# A nanobody against a VapC family toxin

The target was a bacterial VapC family toxin from a type II toxin-antitoxin system.

Target sequence: MIIFDTDIIIWILRGDSDIVSKAKLISVETHGKIYITPIQVAEIYSGMMNNEAKKTKELIESFYFLDINKPIGELAGEYMHKYRKSHNIELADAIIGAAAKIYSFKLFTLNTKHYPMLHKEDILIKLKH

Starting nanobody, numbered sequentially rather than by an antibody scheme: QVQLVEYGGGSVQAGGYLRLSCVASGSISSIYDVGWYRQAPGKERELVASIIDSGYISYADSVKGRFTISRDNAKNTVYLQMNSLKPEDTAVYYCAALTRRRLRPDYWGQGTQVTVSS

In silico complex, binder last:
Amino acid sequence: MIIFDTDIIIWILRGDSDIVSKAKLISVETHGKIYITPIQVAEIYSGMMNNEAKKTKELIESFYFLDINKPIGELAGEYMHKYRKSHNIELADAIIGAAAKIYSFKLFTLNTKHYPMLHKEDILIKLKH
Amino acid sequence: QVQLVEYGGGSVQAGGYLRLSCVASGSISSIYDVGWYRQAPGKERELVASIIDSGYISYADSVKGRFTISRDNAKNTVYLQMNSLKPEDTAVYYCAALTRRRLRPDYWGQGTQVTVSS
């Protein structure tokens, strides 16, 4: 099971051919079982223009959804306390990382520096060209 | 709160090269993503290349293998090396920055003209 970080969704929407190709491979490998949390939804919708809404909504609704609950919030708080200064993480990163940890899901992200709480084998990376 | 200034535009013959620089100043600690966009006359502005704070780089397909984006954090500067230039690369090139992971940049430079003649 895999979670897509917000940056992956953004680069799909921007049409980055390498990210789109990787996302298609992951979709085949997972039988379409790709997950996001309310955090990615909020980040994407807060930054989109009205003329982008239909395409963006169609992409967002193609994912499965994970709820954010109290245990995820508590763990995210621990991650913020531990990593905020050393890794410049934000609460959104901490919540997504906590969700990945609690559900035992892998995370697809370009911002591996923001997820020091995850083991490297639990992060899927698209490294620079 | 963030100011971006582009340098290095000009005129060059096809097959030539140029190097653009984008110097950032102001409240730059929150910059997540710096990219180069271009707008040719009568066309919409398009992303050319982008580099995020983790080091991931994205290029438009039309420039892959010809353009290279790089960053010098000590100088708060992002570069675009443009090799094997073609007339269709003629445009105003803009530096742009995001302070969060968003689809559209929060800050724009004033632009620099690049003209590639046959």

All structures and binding effects described here came from computation, not experiment.

## CDR1 and the charged surface

Round 1 changed the binder's serine 30 to arginine, and the modelled interaction got stronger. Ser30, in CDR1, had made no lasting contact, whereas arginine formed salt bridges with the target's Glu90 and Asp93, lay against Glu90 and His114, and hydrogen-bonded to the Asn88 backbone. Smaller contacts shifted elsewhere, but a long, positive side chain reaching an acidic patch was the likeliest explanation. This design became the reference, the one on which further changes were made and judged.

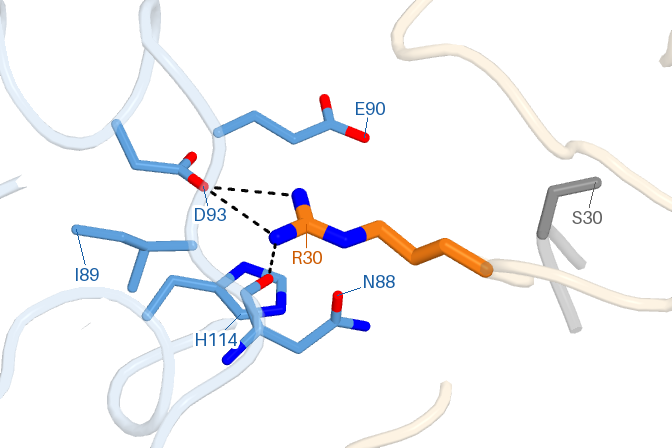
Serine 30 to arginine, with the old side chain in gray, the new one in orange, and target residues including Asn88, Glu90, Asp93 and His114 in blue. In every panel, a dashed line is a polar contact in that particular model; the discussion ignores those that don't recur across predictions.

Round 2 returned arginine 30 to serine and changed aspartate 33 to alanine, also in CDR1. Computed binding fell steeply, and the reference stood. The nanobody could no longer be placed reliably on the target. Because the loss exceeded the earlier gain from Arg30, removing the salt bridge between Asp33 and the target's Arg14 probably added to the damage.

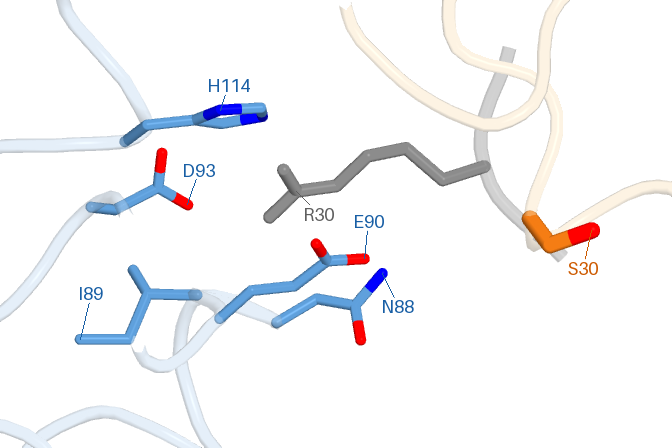
Arginine 30 to serine, beside the target's Asn88, Glu90, Asp93 and His114.

## Around the target's Trp11, Arg14 and Gly47

In round 3, changing tyrosine 56 to phenylalanine in CDR2 was predicted to be tolerated, with no clear gain, and was not kept. Without its hydroxyl, the ring lost a hydrogen bond to the target's Asp16, but it stayed against Ile19 and Leu110 and now also met Trp11 and Leu127. Added hydrophobic contact seemed roughly to repay the lost polar one.

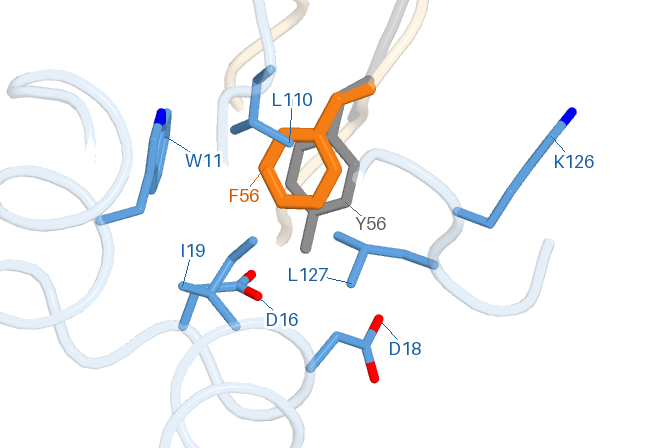
Tyrosine 56 to phenylalanine, among the target's Trp11, Asp16, Ile19, Leu110 and Leu127.

Round 4 combined serine 50 to asparagine in CDR2 with arginine 104 to glutamate in CDR3. The result was expected to be a much weaker binder and was dropped. Asn50 still touched the target's Trp11, while Glu104 stayed against its Met49 and added a backbone hydrogen bond with Gly47, so the contacts did not explain the loss. A carboxylate near the target's Glu52 or a polar amide against Trp11 could each have been costly.

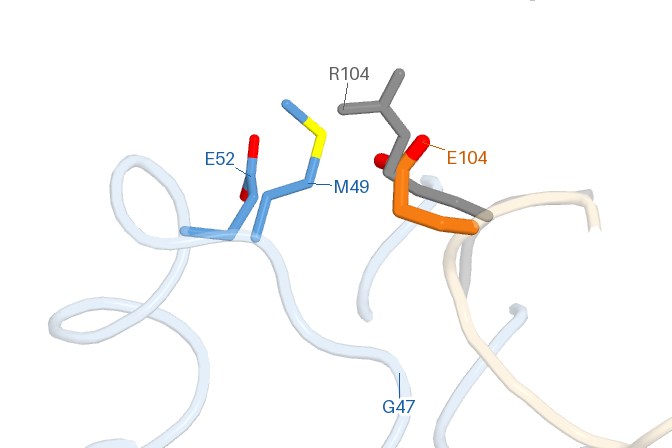
Arginine 104 to glutamate, near the target's Gly47, Met49 and Glu52.

Round 5 changed arginine 30 to tyrosine and, in CDR3, leucine 98 to tryptophan. Computed binding went down, so neither was retained. Tyr30 only grazed the target's Lys113 and His114, giving up the salt bridges to Glu90 and Asp93. Trp98 leaned on the target's Arg14, which leucine had scarcely reached, and the hydrogen bond to Arg14 moved from the backbone of the binder's Leu103 to that of Arg102. The new packing apparently could not replace the lost charge pairing, though the changes were not separated.

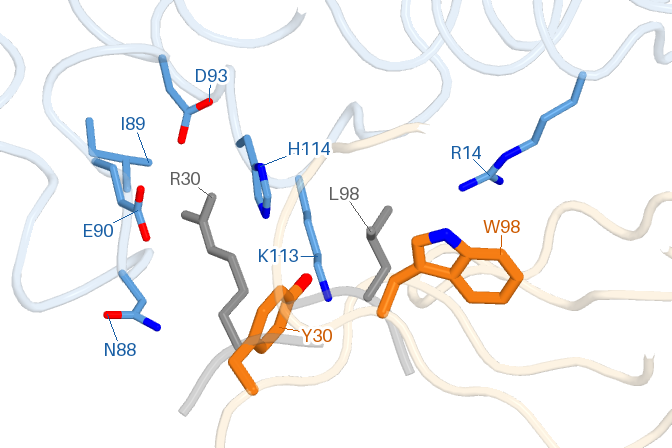
Arginine 30 to tyrosine and leucine 98 to tryptophan, with the target's Arg14, Glu90, Asp93, Lys113 and His114.

In round 6, tyrosine 56 to glutamate came with arginine 102 to methionine in CDR3. The pair was predicted to be very damaging and was discarded. Glu56 touched the target's Leu110 and Lys126 but left Asp16 and Ile19, and the binder's Leu47 and Ser50 both came away from the target's Trp11. Met102 rested on the target's Gly47 as arginine had. An acid plausibly suited the hydrophobic patch beside Asp16 poorly, although losing the charge at 102 may also have mattered.

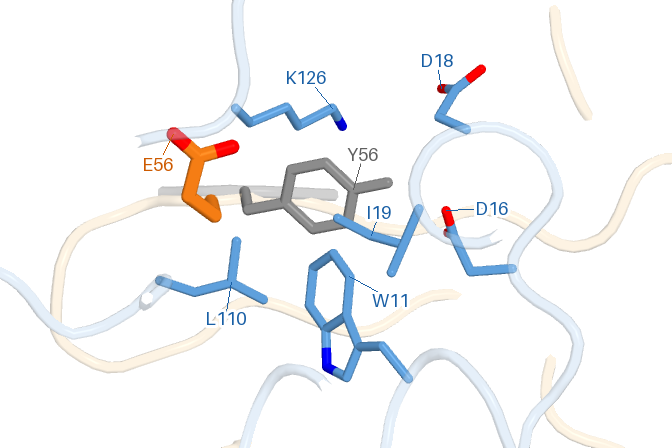
Tyrosine 56 to glutamate, with the target's Trp11, Asp16, Ile19, Leu110 and Lys126.

## The outer edge of CDR2

Round 7 changed isoleucine 57 to tryptophan, and the modelled interaction got weaker. Isoleucine had no stable partner, while Trp57 lay against and hydrogen-bonded to the target's His129, with its backbone bonding to Lys128. Meanwhile, the binder's Tyr56 lost its packing against the target's Asp16. Chain ends are often mobile, so contacts with the target's tail may have been worth little. Ile57 stayed.

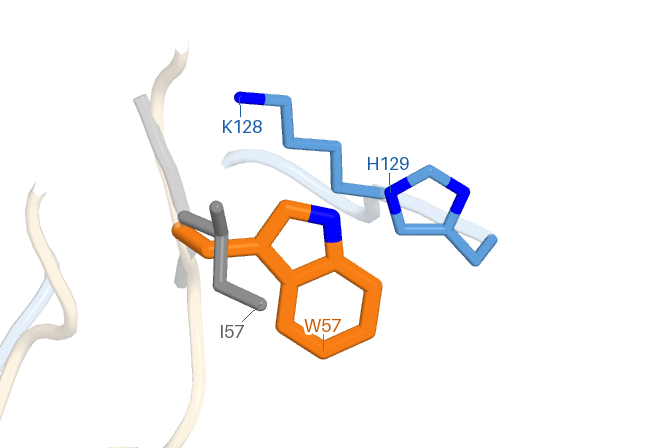
Isoleucine 57 to tryptophan, beside the target's Lys128 and His129.

With tyrosine 59 to aspartate in round 8, computed binding was essentially unchanged, and the reference kept its tyrosine. Neither side chain engaged the target consistently, which fitted the neutral result. Elsewhere, the binder's Tyr56 gained contact with the target's Lys126, and the binder's Tyr32 lost a hydrogen bond to the target's Glu90.

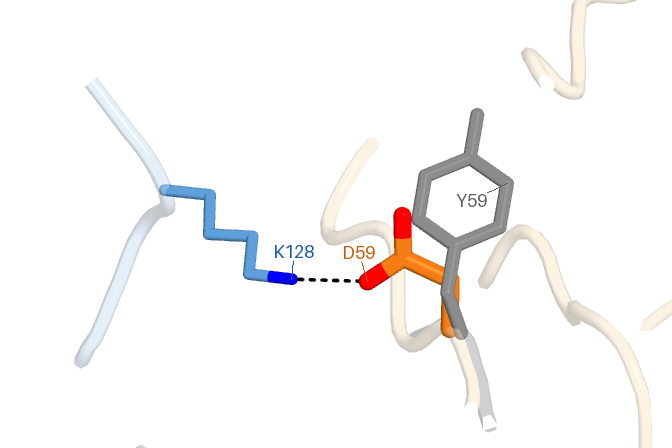
Tyrosine 59 to aspartate, with the target's Lys128.

## Facing the helix that carries Trp11 and Arg14

Round 9 changed serine 50 to proline, which was predicted to be severely damaging and was not kept. Proline still touched the target's Trp11, but the binder's framework residue Leu47 shifted from Trp11 to Arg14, and its Leu103 lost the backbone hydrogen bond to Arg14. Proline restricts the backbone and lacks an amide hydrogen, so it may have distorted the strand supporting this face.

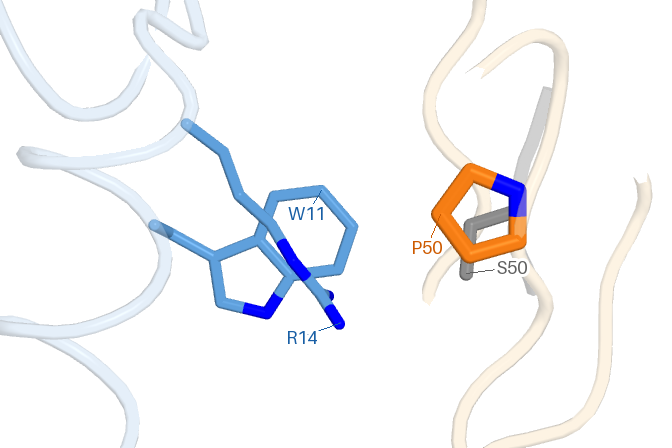
Serine 50 to proline, near the target's Trp11 and Arg14.

In round 10, proline 105 to tryptophan in CDR3 made the modelled interaction far weaker, leaving the reference in place. Pro105 had only brushed the target's Arg14, and the variant gave no trustworthy bound structure from which to read contacts. The indole may have been too bulky, or proline may have been needed to shape the loop.

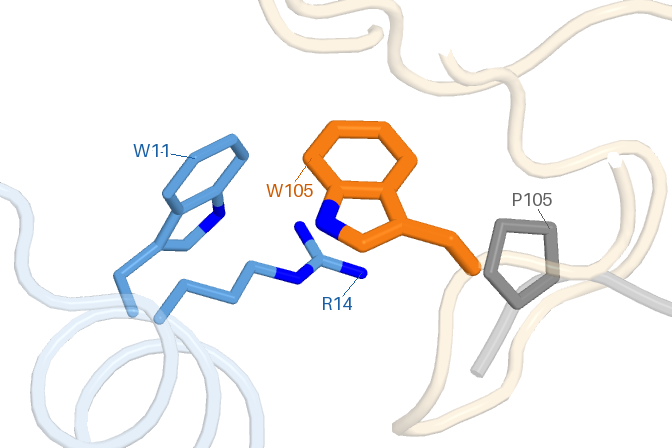
Proline 105 to tryptophan, with the target's Trp11 and Arg14.

Round 11 paired aspartate 33 to glutamate with tyrosine 56 to phenylalanine. Computed binding went up, and both changes entered the reference. Glu33 kept the salt bridge to the target's Arg14, and Phe56 again traded the Asp16 hydrogen bond for a seat among Trp11, Ile19, Leu110 and Leu127. The binder's Asp61 and Arg102 backbone gained hydrogen bonds to the target's Ser17 and Arg14, respectively, while Arg30 let go of the target's Asn88 and Glu90. Since Phe56 alone had been neutral, glutamate appeared to make the difference, at least alongside it, perhaps by reaching Arg14 with better geometry.

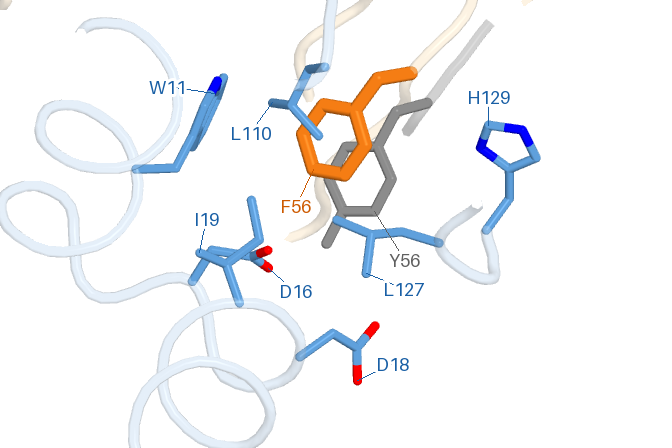
Tyrosine 56 to phenylalanine, with the target's Trp11, Asp16, Ile19, Leu110 and Leu127.

Round 12 took glutamate 33 back to aspartate and changed aspartate 53 to serine in CDR2. This design was expected to be a weaker binder and was set aside. Asp33 still paired with the target's Arg14, Ser53 lost aspartate's faint contact with the target's Asn111, and Phe56 slipped off the target's Leu127. The result fitted a preference for the longer acid at 33, though position 53 could have contributed.

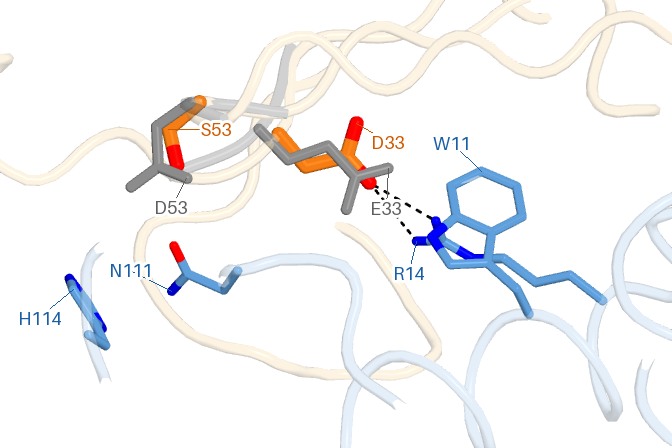
Glutamate 33 to aspartate and aspartate 53 to serine, with the target's Trp11, Arg14, Asn111 and His114.

## The Trp11 patch and the stretch from Gly47 to Glu52

Round 13 changed phenylalanine 56 to tyrosine and arginine 102 to isoleucine, and computed binding dropped sharply. Neither was carried forward. Tyr56 regained its hydrogen bond to the target's Asp16 and lost Trp11 and Leu127, while Ile102 preserved the backbone bond to the target's Arg14 and the contact with Gly47. These differences hardly explained so large a fall. The two rings had earlier been interchangeable, so suspicion fell on losing Arg102, as also happened in round 6, but that loss was never tested alone.

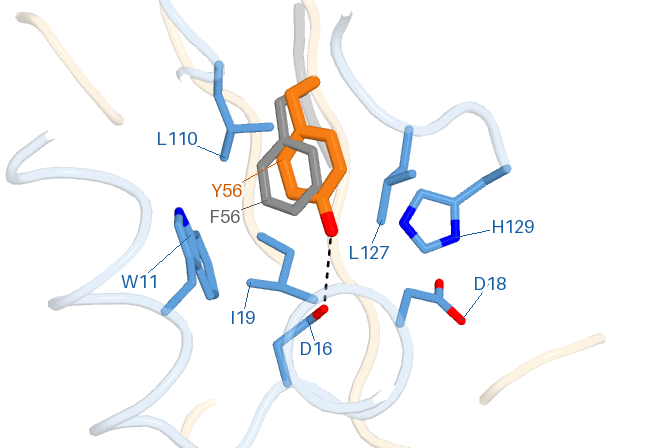
Phenylalanine 56 to tyrosine, among the target's Trp11, Asp16, Ile19, Leu110 and Leu127.

Round 14 combined serine 50 to valine with arginine 104 to asparagine. The pair was predicted to be advantageous and gave the new reference. Val50 lay against the target's Trp11, as serine had, and the binder's Leu47 added a contact with Arg14. Asn104 stayed on the target's Met49 and gained hydrogen bonds to Glu52 and, through both side chain and backbone, to the Gly47 backbone.

Valine plausibly offered Trp11 a nonpolar surface without asparagine's polarity or proline's backbone constraint. At 104, a neutral amide could donate hydrogen bonds where glutamate's side chain could not. Either change, or both, might have produced the gain.

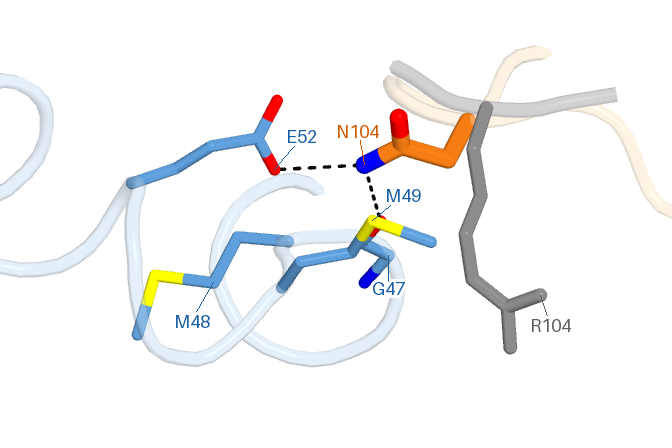
Arginine 104 to asparagine, beside the target's Gly47, Met48, Met49 and Glu52.

## The margins of the three CDRs

In round 15, valine 34 to methionine in CDR1 and threonine 99 to leucine in CDR3 left the modelled interaction about as strong as before, and they were not adopted. Neither position held on to the target before or after, and only the contact between the binder's Leu47 and the target's Arg14 was lost. The larger side chains seemed to fit without adding anything.

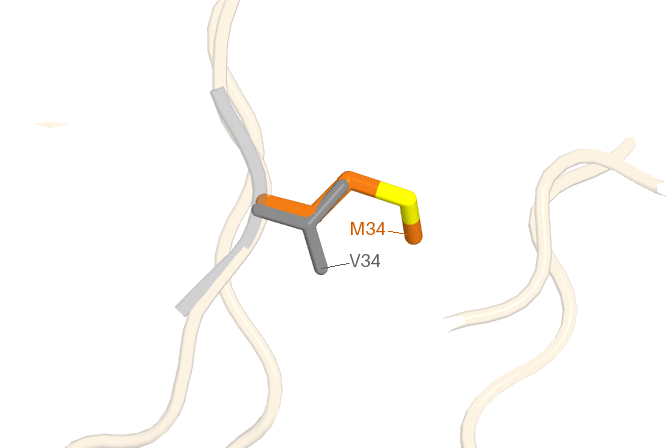
Valine 34 to methionine, with no target residue near enough to draw.

Round 16 changed isoleucine 57 to leucine and tyrosine 59 to alanine, giving what was expected to be a weaker binder, so the reference held. Leu57 reached the target's His129, Ala59 lost tyrosine's glancing contact with the target's Asp16, and the binder's Leu47 again left Arg14. As in round 7, touching the target's tail came with no net benefit. Isoleucine's branching may have favored the local strand, though a cost from alanine could not be excluded.

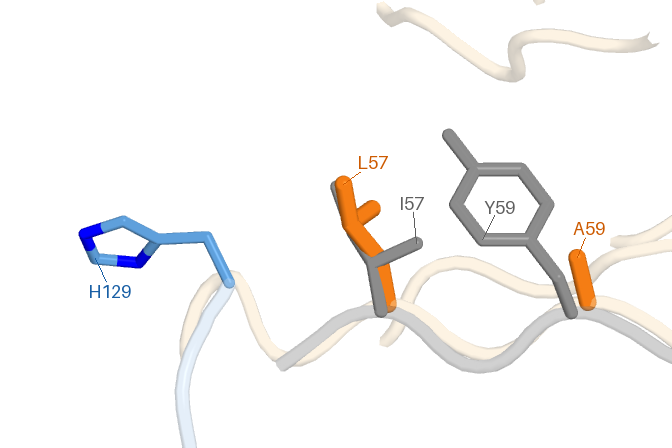
Isoleucine 57 to leucine and tyrosine 59 to alanine, with the target's His129.

In round 17, tyrosine 32 to phenylalanine in CDR1 was predicted to be damaging and was not kept. Tyrosine had lightly touched the target's Asp7 and Asn111, and phenylalanine skimmed only Asn111. The clearer losses lay farther off: the binder's Asp61 and Arg102 lost their hydrogen bonds to the target's Ser17 and Arg14, and Leu103 came off the target's Ile10. The hydroxyl may therefore have helped to seat the nanobody, despite its slight direct contact.

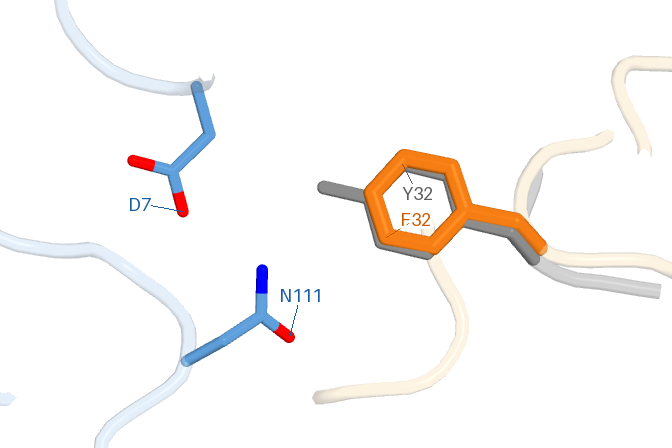
Tyrosine 32 to phenylalanine, near the target's Asp7 and Asn111.

## The whole interface

The best design was the reference from round 14, carrying serine 30 to arginine, aspartate 33 to glutamate, serine 50 to valine, tyrosine 56 to phenylalanine and arginine 104 to asparagine. It was expected to be a much stronger binder than the starting nanobody, and its interface was modelled with confidence.

Its sequence: QVQLVEYGGGSVQAGGYLRLSCVASGSISRIYEVGWYRQAPGKERELVAVIIDSGFISYADSVKGRFTISRDNAKNTVYLQMNSLKPEDTAVYYCAALTRRRLNPDYWGQGTQVTVSS

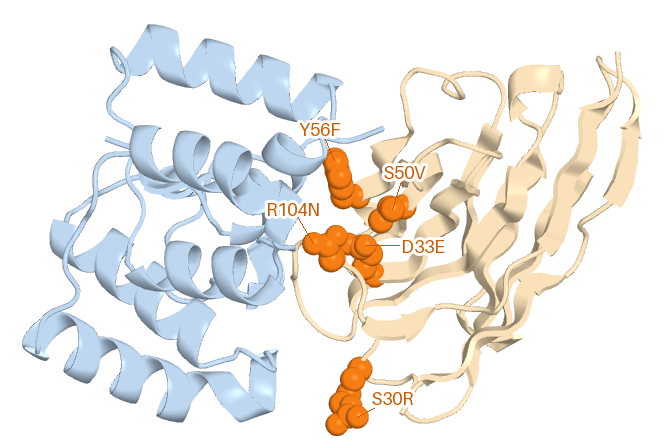
The whole final complex, with the target in pale blue, the binder in pale orange, and side chains that differ from the start as orange spheres.

The predictions favored a binder that covered the target's hydrophobic patch of Trp11, Ile19 and Leu110 with Leu47, Ile52, a small nonpolar valine at 50 and an aromatic ring at 56. Around that patch, the binder's Ser54 hydrogen-bonded to the target's Leu110 backbone, Ser58 to Asp16, and Asp61 and Lys64 to Ser17.

They also favored matched charges: an acid at binder position 33, preferably glutamate, for the target's Arg14, and the binder's Arg101, never varied, among the target's Asp5, Glu43 and Asp93. Arginine at 30 improved computed binding when introduced, although it was not among the final design's steady contacts. Further along CDR3, the favored arrangement had the Arg102 and Leu103 backbones holding the target's Arg14, Leu103 nestled against its Ile10, Leu13 and Met48, and a neutral amide at 104 bonding to its Gly47 and Glu52.

The predictions argued against proline at binder position 50, tryptophan at 57 or 105, and removing the Tyr32 hydroxyl. Less directly, because the evidence came from paired changes, they disfavored acids at 56 or 104, asparagine at 50, and losing the charge at 33 or 102. Extra contact with the target's tail brought no predicted reward.